Client: The target is the phosphocarrier protein HPr from Eubacterium: MKSFKHNIKDELGLHARPASVLATEAKKYSSKITVTANDKTVDGASMIGLMTMALKHGQEITINIEGDDEDNAYAGLQALCQESV

The starting minibinder is: GHKKSSEEKLLKKVMEKMVEDHDEFDELFEKNWKEVEELRKKGGYDPEEWKKLKKEVGKEAEKLLKKFLKRNGLPEDKEVIKRIKEFYLKAFFQ

Backbone model:
């Protein structure tokens, strides 16, 4: 199991565009990926789940990763979040 | 007022159910995302192509949402459907 924290840098928060980017990346991996914030946890590969969290600019999220390819998912999701979330 | 409060409660309940039972919406999302990416790869400069795609995506989302509401015994409230469709469309067309 691996996890990391990320602060939402998009000025509009985790709206539909960064949510879809994150969900699409999460789907590349067989690992179970979840996003936790505000005492809620949603499937990180679900655009609907991510958008319903209504996360704002600067808010900290925790990405949780568990599975056979978790090392690859950790590296890929970390890079994606720094670039686009 | 009174109607708006009832609408907000229904909207929240529907959204919570969509999060719990999300596979069909995520499948539609994947399909629509690929269509948007294909249009971007072609250059995507024609506003009429974007308008046509938006209309098609909206129709698909509304159809799935109505099916979902019926399956879950939830009211097919026109304003809630409109708001969820608008929420979905913003993923692709902003």
């Amino acid at each position: 199991m691996k996890s990391f924290k990320h602060n939402i840098k998009d000025e509009l928060g985790l709206h539909a565009r960064p949510a879809s980017v994150l969900a699409t990346e999460a789907k590349k991996y067989s690992s179970k990926i979840t996003v936790t914030a505000n005492d809620k946890t949603v499937d990180g590969a679900s655009m609907i789940g991510l958008m319903t969290m209504a996360l704002k600019h600067g808010q900290e999220i925790t990405i949780n990763i568990e599975g056979d390819d978790e090392d690859n998912a950790y590296a890929g999701l970390q890079a994606l979040c720094q670039e686009s979330v | 007022g009174h109607k708006k409060s009832s609408e907000e409660k229904l909207l929240k309940k529907v959204m919570e159910k969509m999060v719990e039972d999300h596979d069909e919406f995520d499948e539609l999302f994947e399909k629509n995302w690929k269509e948007v990416e294909e249009l971007r790869k072609k250059g995507g400069y024609d506003p009429e192509e974007w308008k046509k795609l938006k209309k098609e995506v909206g129709k698909e989302a509304e159809k799935l949402l109505k099916k979902f509401l019926k399956r879950n015994g939830l009211p097919e409230d026109k304003e809630v459907i409109k708001r969820i469709k608008e929420f979905y469309l913003k993923a692709f067309f902003q």

Consultant: Every structure and outcome here is a computed prediction, and none is a laboratory measurement.

Client: What happens with M18->L in the binder's first helix and F25->Y in its second?

Consultant: Predicted binding is essentially unchanged. Both positions rest against target I48 before and after. Binder D26 loses its hydrogen bond to target S46, while the backbone of binder V19 picks one up, so the changes may offset each other. The starting design remains the parent sequence.

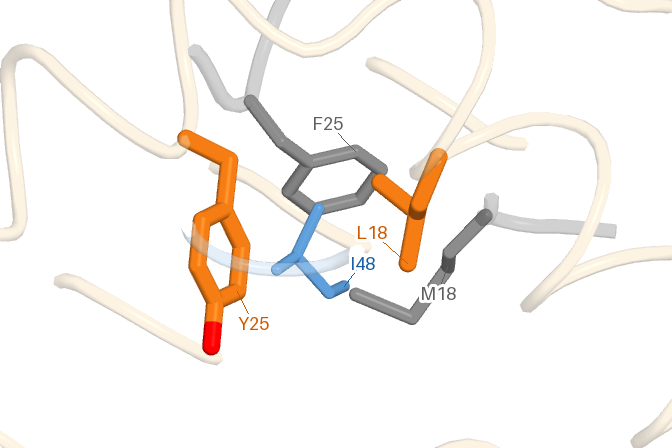
M18->L and F25->Y beside target I48, with old side chains gray, new ones orange and target residues blue. Here and below, any dashes link polar atoms that lie close in one sampled model; the description keeps to bonds found in a majority of the models.

Client: What about D26->K and E30->R, both in helix 2?

Consultant: Predicted binding is reduced, and the model cannot place this design reliably. In the parent sequence, D26 hydrogen-bonds to target S46 and E30 forms a salt bridge with target K27. Reversing both charges plausibly spoils these pairings, especially by setting arginine near a lysine. Neither substitution is kept.

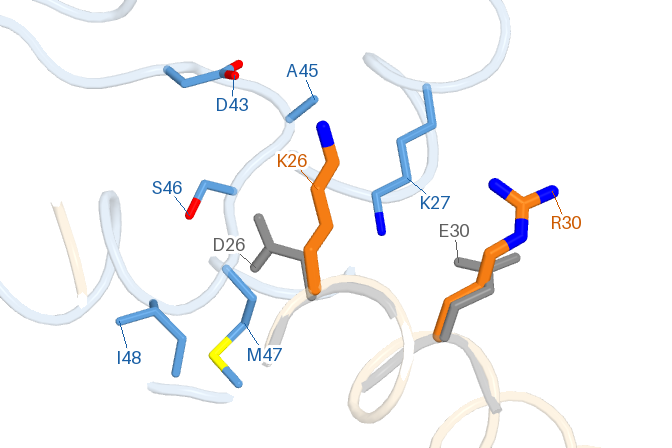
D26->K and E30->R laid onto the earlier pose, near target K27, S46, M47 and I48.

Client: And A91->W, in helix 4?

Consultant: This design is predicted to bind more tightly. Alanine only grazes target A16 and M47. Tryptophan spreads across target L14, H15, A16, A19, L50 and M51, and its backbone hydrogen-bonds to the backbone of A16. The large ring probably covers surface that alanine cannot reach. This becomes the parent sequence.

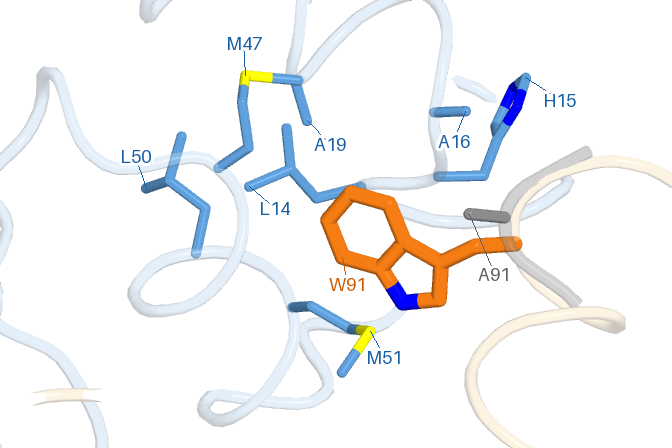
A91->W among target L14, H15, A16, L50 and M51, with the old binder laid onto the new pose.

Client: How does W33->F in helix 2 fare together with W91->R?

Consultant: Predicted binding is greatly improved. F33 gives up tryptophan's hydrogen bond to target S20, but still lies against A16, R17 and S20 and adds M47. R91 touches less of the target than tryptophan, keeping H15, M51 and the backbone bond to A16. Binder F29 gains target I48 and M51. Less bulk may let the helices settle more snugly, though neither substitution can be credited alone. Both are carried forward.

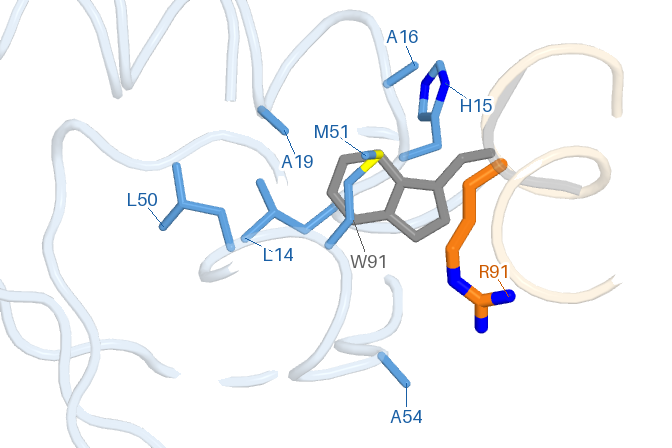
W91->R near target L14, H15, A16 and M51.

Client: What do F29->L in helix 2 and Y88->F in helix 4 do?

Consultant: The pair is computed to be unfavorable. F29 spans target M47, I48 and M51, whereas leucine misses M51. F88 still touches target I48, M51 and T52, but lacks the hydroxyl that bonds to T52. Either loss could matter, and the parent sequence stays.

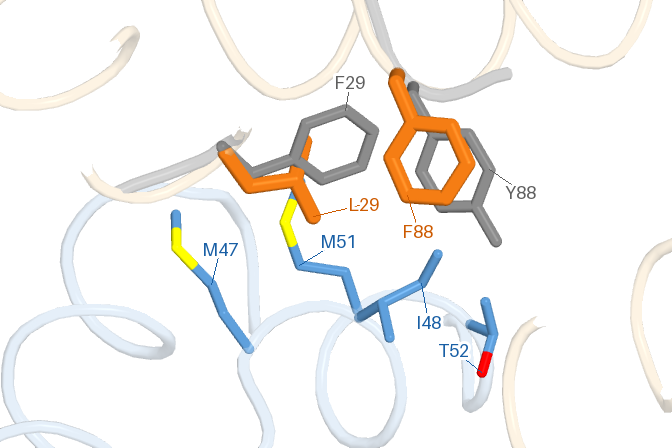
Y88->F and F29->L against target M47, I48, M51 and T52.

Client: Suppose the design has F33->L and R91->Y?

Consultant: It is predicted to bind much more weakly. L33 retains only target A16, losing R17, S20 and M47. Y91 keeps arginine's contacts, including the backbone bond, and adds target L14, while binder Y88 loses its bond to target T52. The shrunken footprint at 33 is a plausible cause, but tyrosine may contribute. Both are dropped.

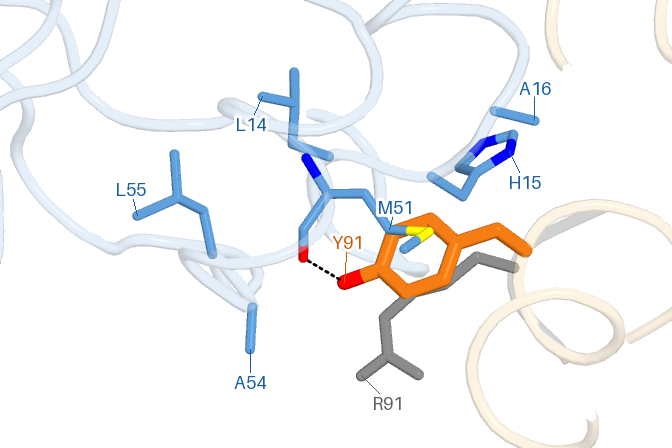
R91->Y beside target L14, H15, A16 and M51.

Client: What about methionines in helices 2 and 4, F25->M and F87->M?

Consultant: Predicted binding is sharply reduced. M25 still meets target I48, but M87 holds only M51 where phenylalanine also covers T52 and A54. Binder F29 loses target M51 too. A flexible chain probably makes a poor replacement for a broad, rigid ring here, and the parent sequence stands.

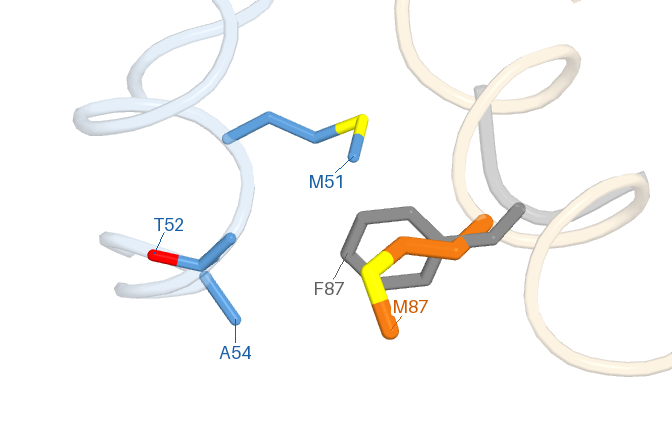
F87->M near target M51, T52 and A54.

Client: How about F29->I with F92->V, near the end of helix 4?

Consultant: These substitutions are computed to be strongly unfavorable. I29 reaches the same target residues as phenylalanine. F92, however, lies against target A16, M47 and M51, while valine scarcely brushes A16. The D26 bond to target S46 and the E30 salt bridge to target K27 also disappear. Valine seems too short, and both new residues branch close to the backbone, which suits helices poorly. Neither is retained.

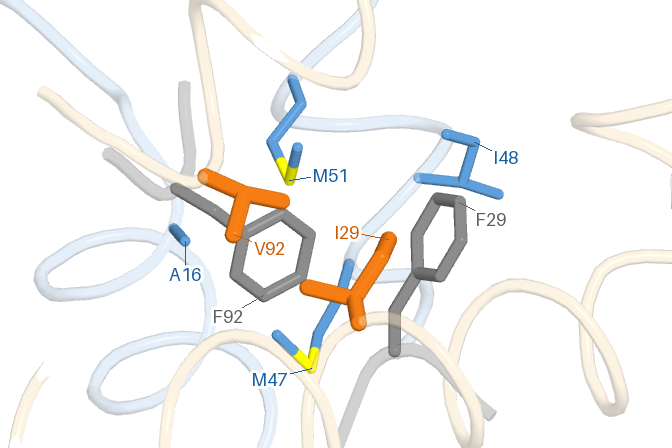
F29->I and F92->V with target A16, M47, I48 and M51.

Client: And D26->E with F29->Y?

Consultant: Predicted binding is greatly reduced, with no trustworthy placement on the target. In the parent sequence, D26 hydrogen-bonds to target S46 and the backbone of M47 and I48. Glutamate keeps the charge but may be too long for that geometry, and tyrosine could push a hydroxyl into the nonpolar patch under F29. Both explanations are tentative, and the design is set aside.

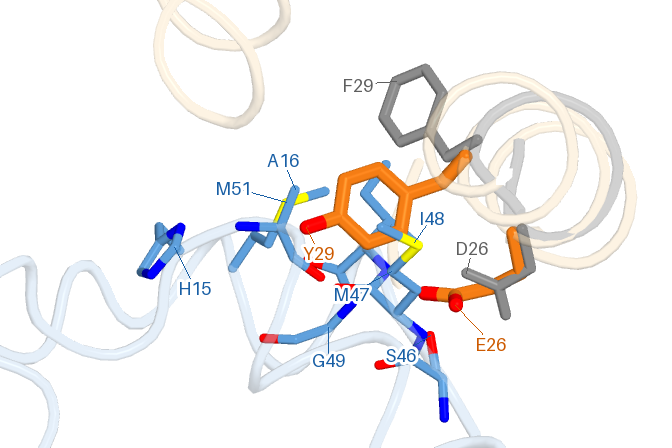
D26->E and F29->Y laid onto the earlier pose, near target S46, M47, I48 and M51.

Client: What comes of F87->Y and Y88->Q, neighbors in helix 4?

Consultant: The design is predicted to bind far more weakly. Y87 hydrogen-bonds to the backbone of target M51, but the packing against M51, T52 and A54 is gone. Q88 hardly reaches target I48 and loses both M51 and the bond to T52. One new polar contact apparently cannot repay the lost aromatic packing, so the parent sequence stays.

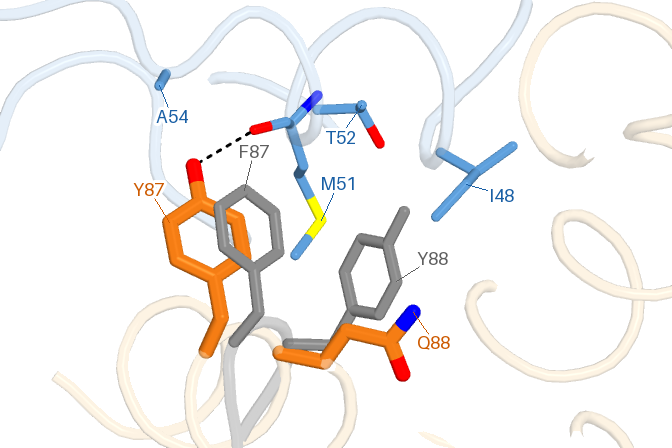
F87->Y and Y88->Q beside target I48, M51, T52 and A54.

Client: What is the effect of M18->R and F29->V?

Consultant: Predicted binding is reduced by a wide margin. R18 keeps target I48 and adds a hydrogen bond to T52, and V29 still touches target M47, I48 and M51, so these contacts do not explain the drop. Elsewhere, binder E30 loses its bond to target S20, binder Y88 loses M51, and binder R91 loses H15. The smaller valine may loosen the overall fit. Neither substitution is kept.

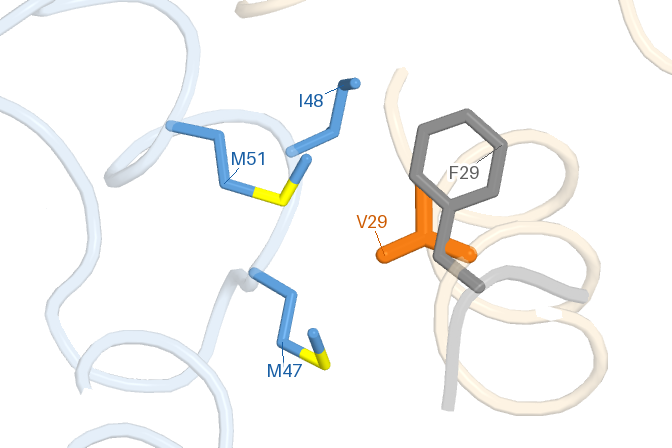
F29->V against target M47, I48 and M51.

Client: What about D26->N and K34->A, both in helix 2?

Consultant: Predicted binding is improved. N26 preserves the hydrogen bonds to target S46 and the backbone of M47 and I48, and also packs against M47. Position 34 has no persistent target contact either way. Asparagine offers aspartate's reach without a charge, which may be easier to bury, though alanine could help by stabilizing the helix. This design becomes the parent sequence.

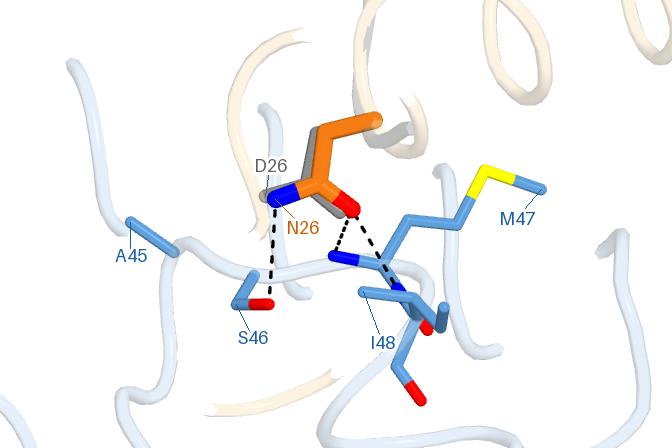
D26->N near target A45, S46, M47 and I48.

Client: How do F25->L and F92->M compare?

Consultant: They are computed to be highly unfavorable. L25 stays on target I48, but M92 makes no lasting contact, giving up target A16, M47 and M51. As with valine, this suggests that a nonpolar side chain at 92 is not enough without phenylalanine's shape, although L25 may share the blame. Both are discarded.

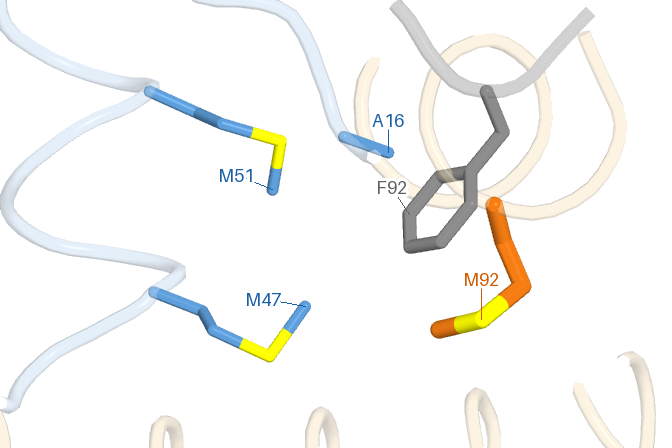
F92->M with target A16, M47 and M51.

Client: And E16->K in binder helix 1 with F68->L in helix 3?

Consultant: This design is predicted to bind much more weakly. Neither position has a stable target contact before or after, so direct contacts cannot account for it. Binder N26 does lose target S46, and binder V19 loses T52. The substitutions may disturb how the binder's own helices fit together. The parent sequence holds.

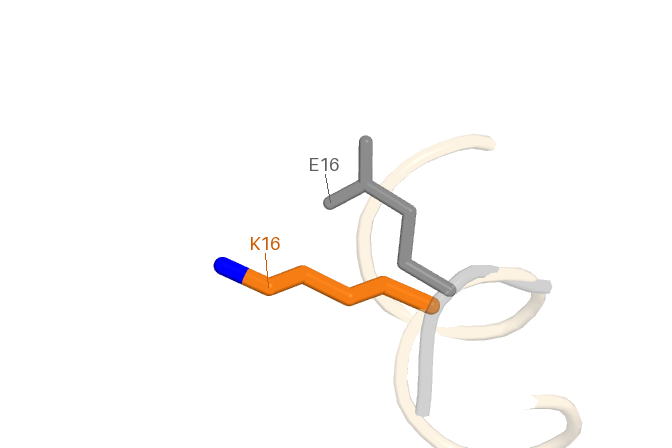
E16->K with the old binder laid onto the new pose and no target residue close enough to draw.

Client: What happens with K9->A in helix 1 alongside F29->L?

Consultant: Predicted binding is reduced. Position 9 makes no sustained target contact as either residue. L29 again misses target M51, and binder E30 loses target S20 and M47. That points toward the missing ring at 29, without excluding an indirect effect of A9. Neither is carried forward.

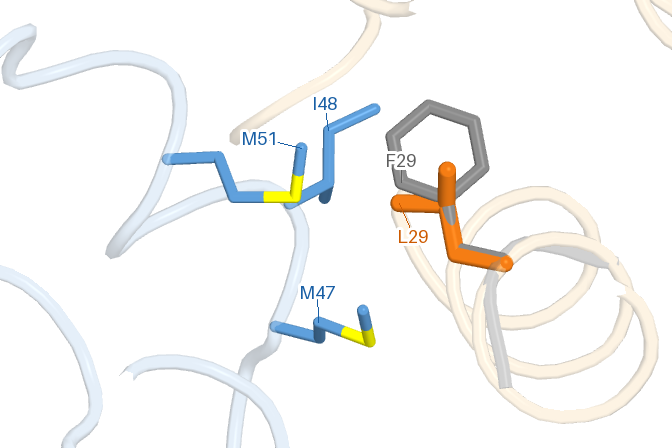
F29->L beside target M47, I48 and M51.

Client: What about F29->L and Y88->F on the current parent sequence?

Consultant: The pair is again computed to be unfavorable. L29 falls short of target M51, F88 cannot hydrogen-bond to target T52, and binder E30 loses target S20 and M47. New packing by binder M15 on target T52 and binder N26 on target I48 apparently does not compensate. The parent sequence is retained.

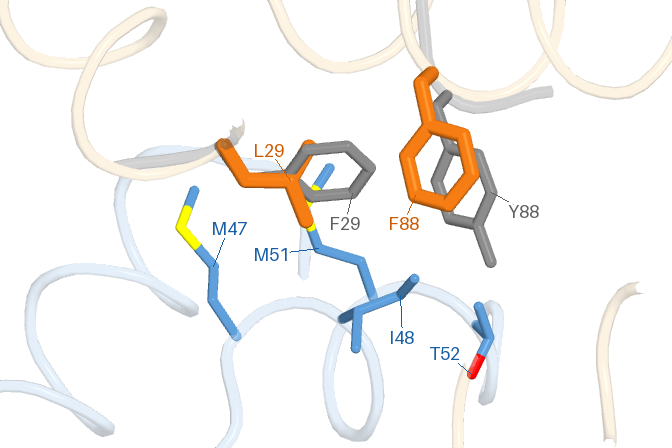
Y88->F and F29->L near target M47, I48, M51 and T52.

Client: Which design comes out best overall?

Consultant: The one carrying D26->N, W33->F, K34->A and A91->R. Its predicted binding is greatly improved over the start, and its interface is modelled with confidence.

Its sequence is: GHKKSSEEKLLKKVMEKMVEDHDEFNELFEKNFAEVEELRKKGGYDPEEWKKLKKEVGKEAEKLLKKFLKRNGLPEDKEVIKRIKEFYLKRFFQ

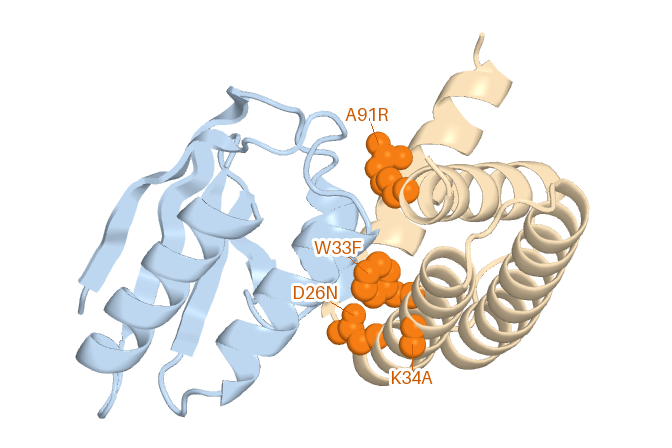
The final complex, with the target pale blue, the binder pale orange and side chains that differ from the start as orange spheres.

Client: What does this target want from a binder?

Consultant: The predictions favor aromatic rings from helices 2 and 4 around the target's nonpolar M47, I48 and M51. Binder F29 spans all three, F25 covers I48, and F92 joins A16 to M47 and M51. F33 extends the cover to target R17 and S20, F87 reaches T52 and A54, and Y88 combines packing with a hydrogen bond to T52.

Around that core, they favor a short polar side chain at binder 26, with asparagine in the best design, to meet target S46 and the adjoining backbone. Binder E30 and E37 supply acidic partners for target K27 and R17. At binder 91, a large side chain that reaches target H15 is favored, with the backbone bonded to A16. Arginine serves in the best design, and more contact there is not automatically better.

The predictions disfavor designs that trade the core rings for aliphatic or more polar side chains, lengthen residue 26, or make 26 and 30 positive. Most of this evidence comes from paired substitutions, so individual preferences remain inferences. Even substitutions away from the interface, such as the pair at binder 16 and 68, can greatly reduce predicted binding.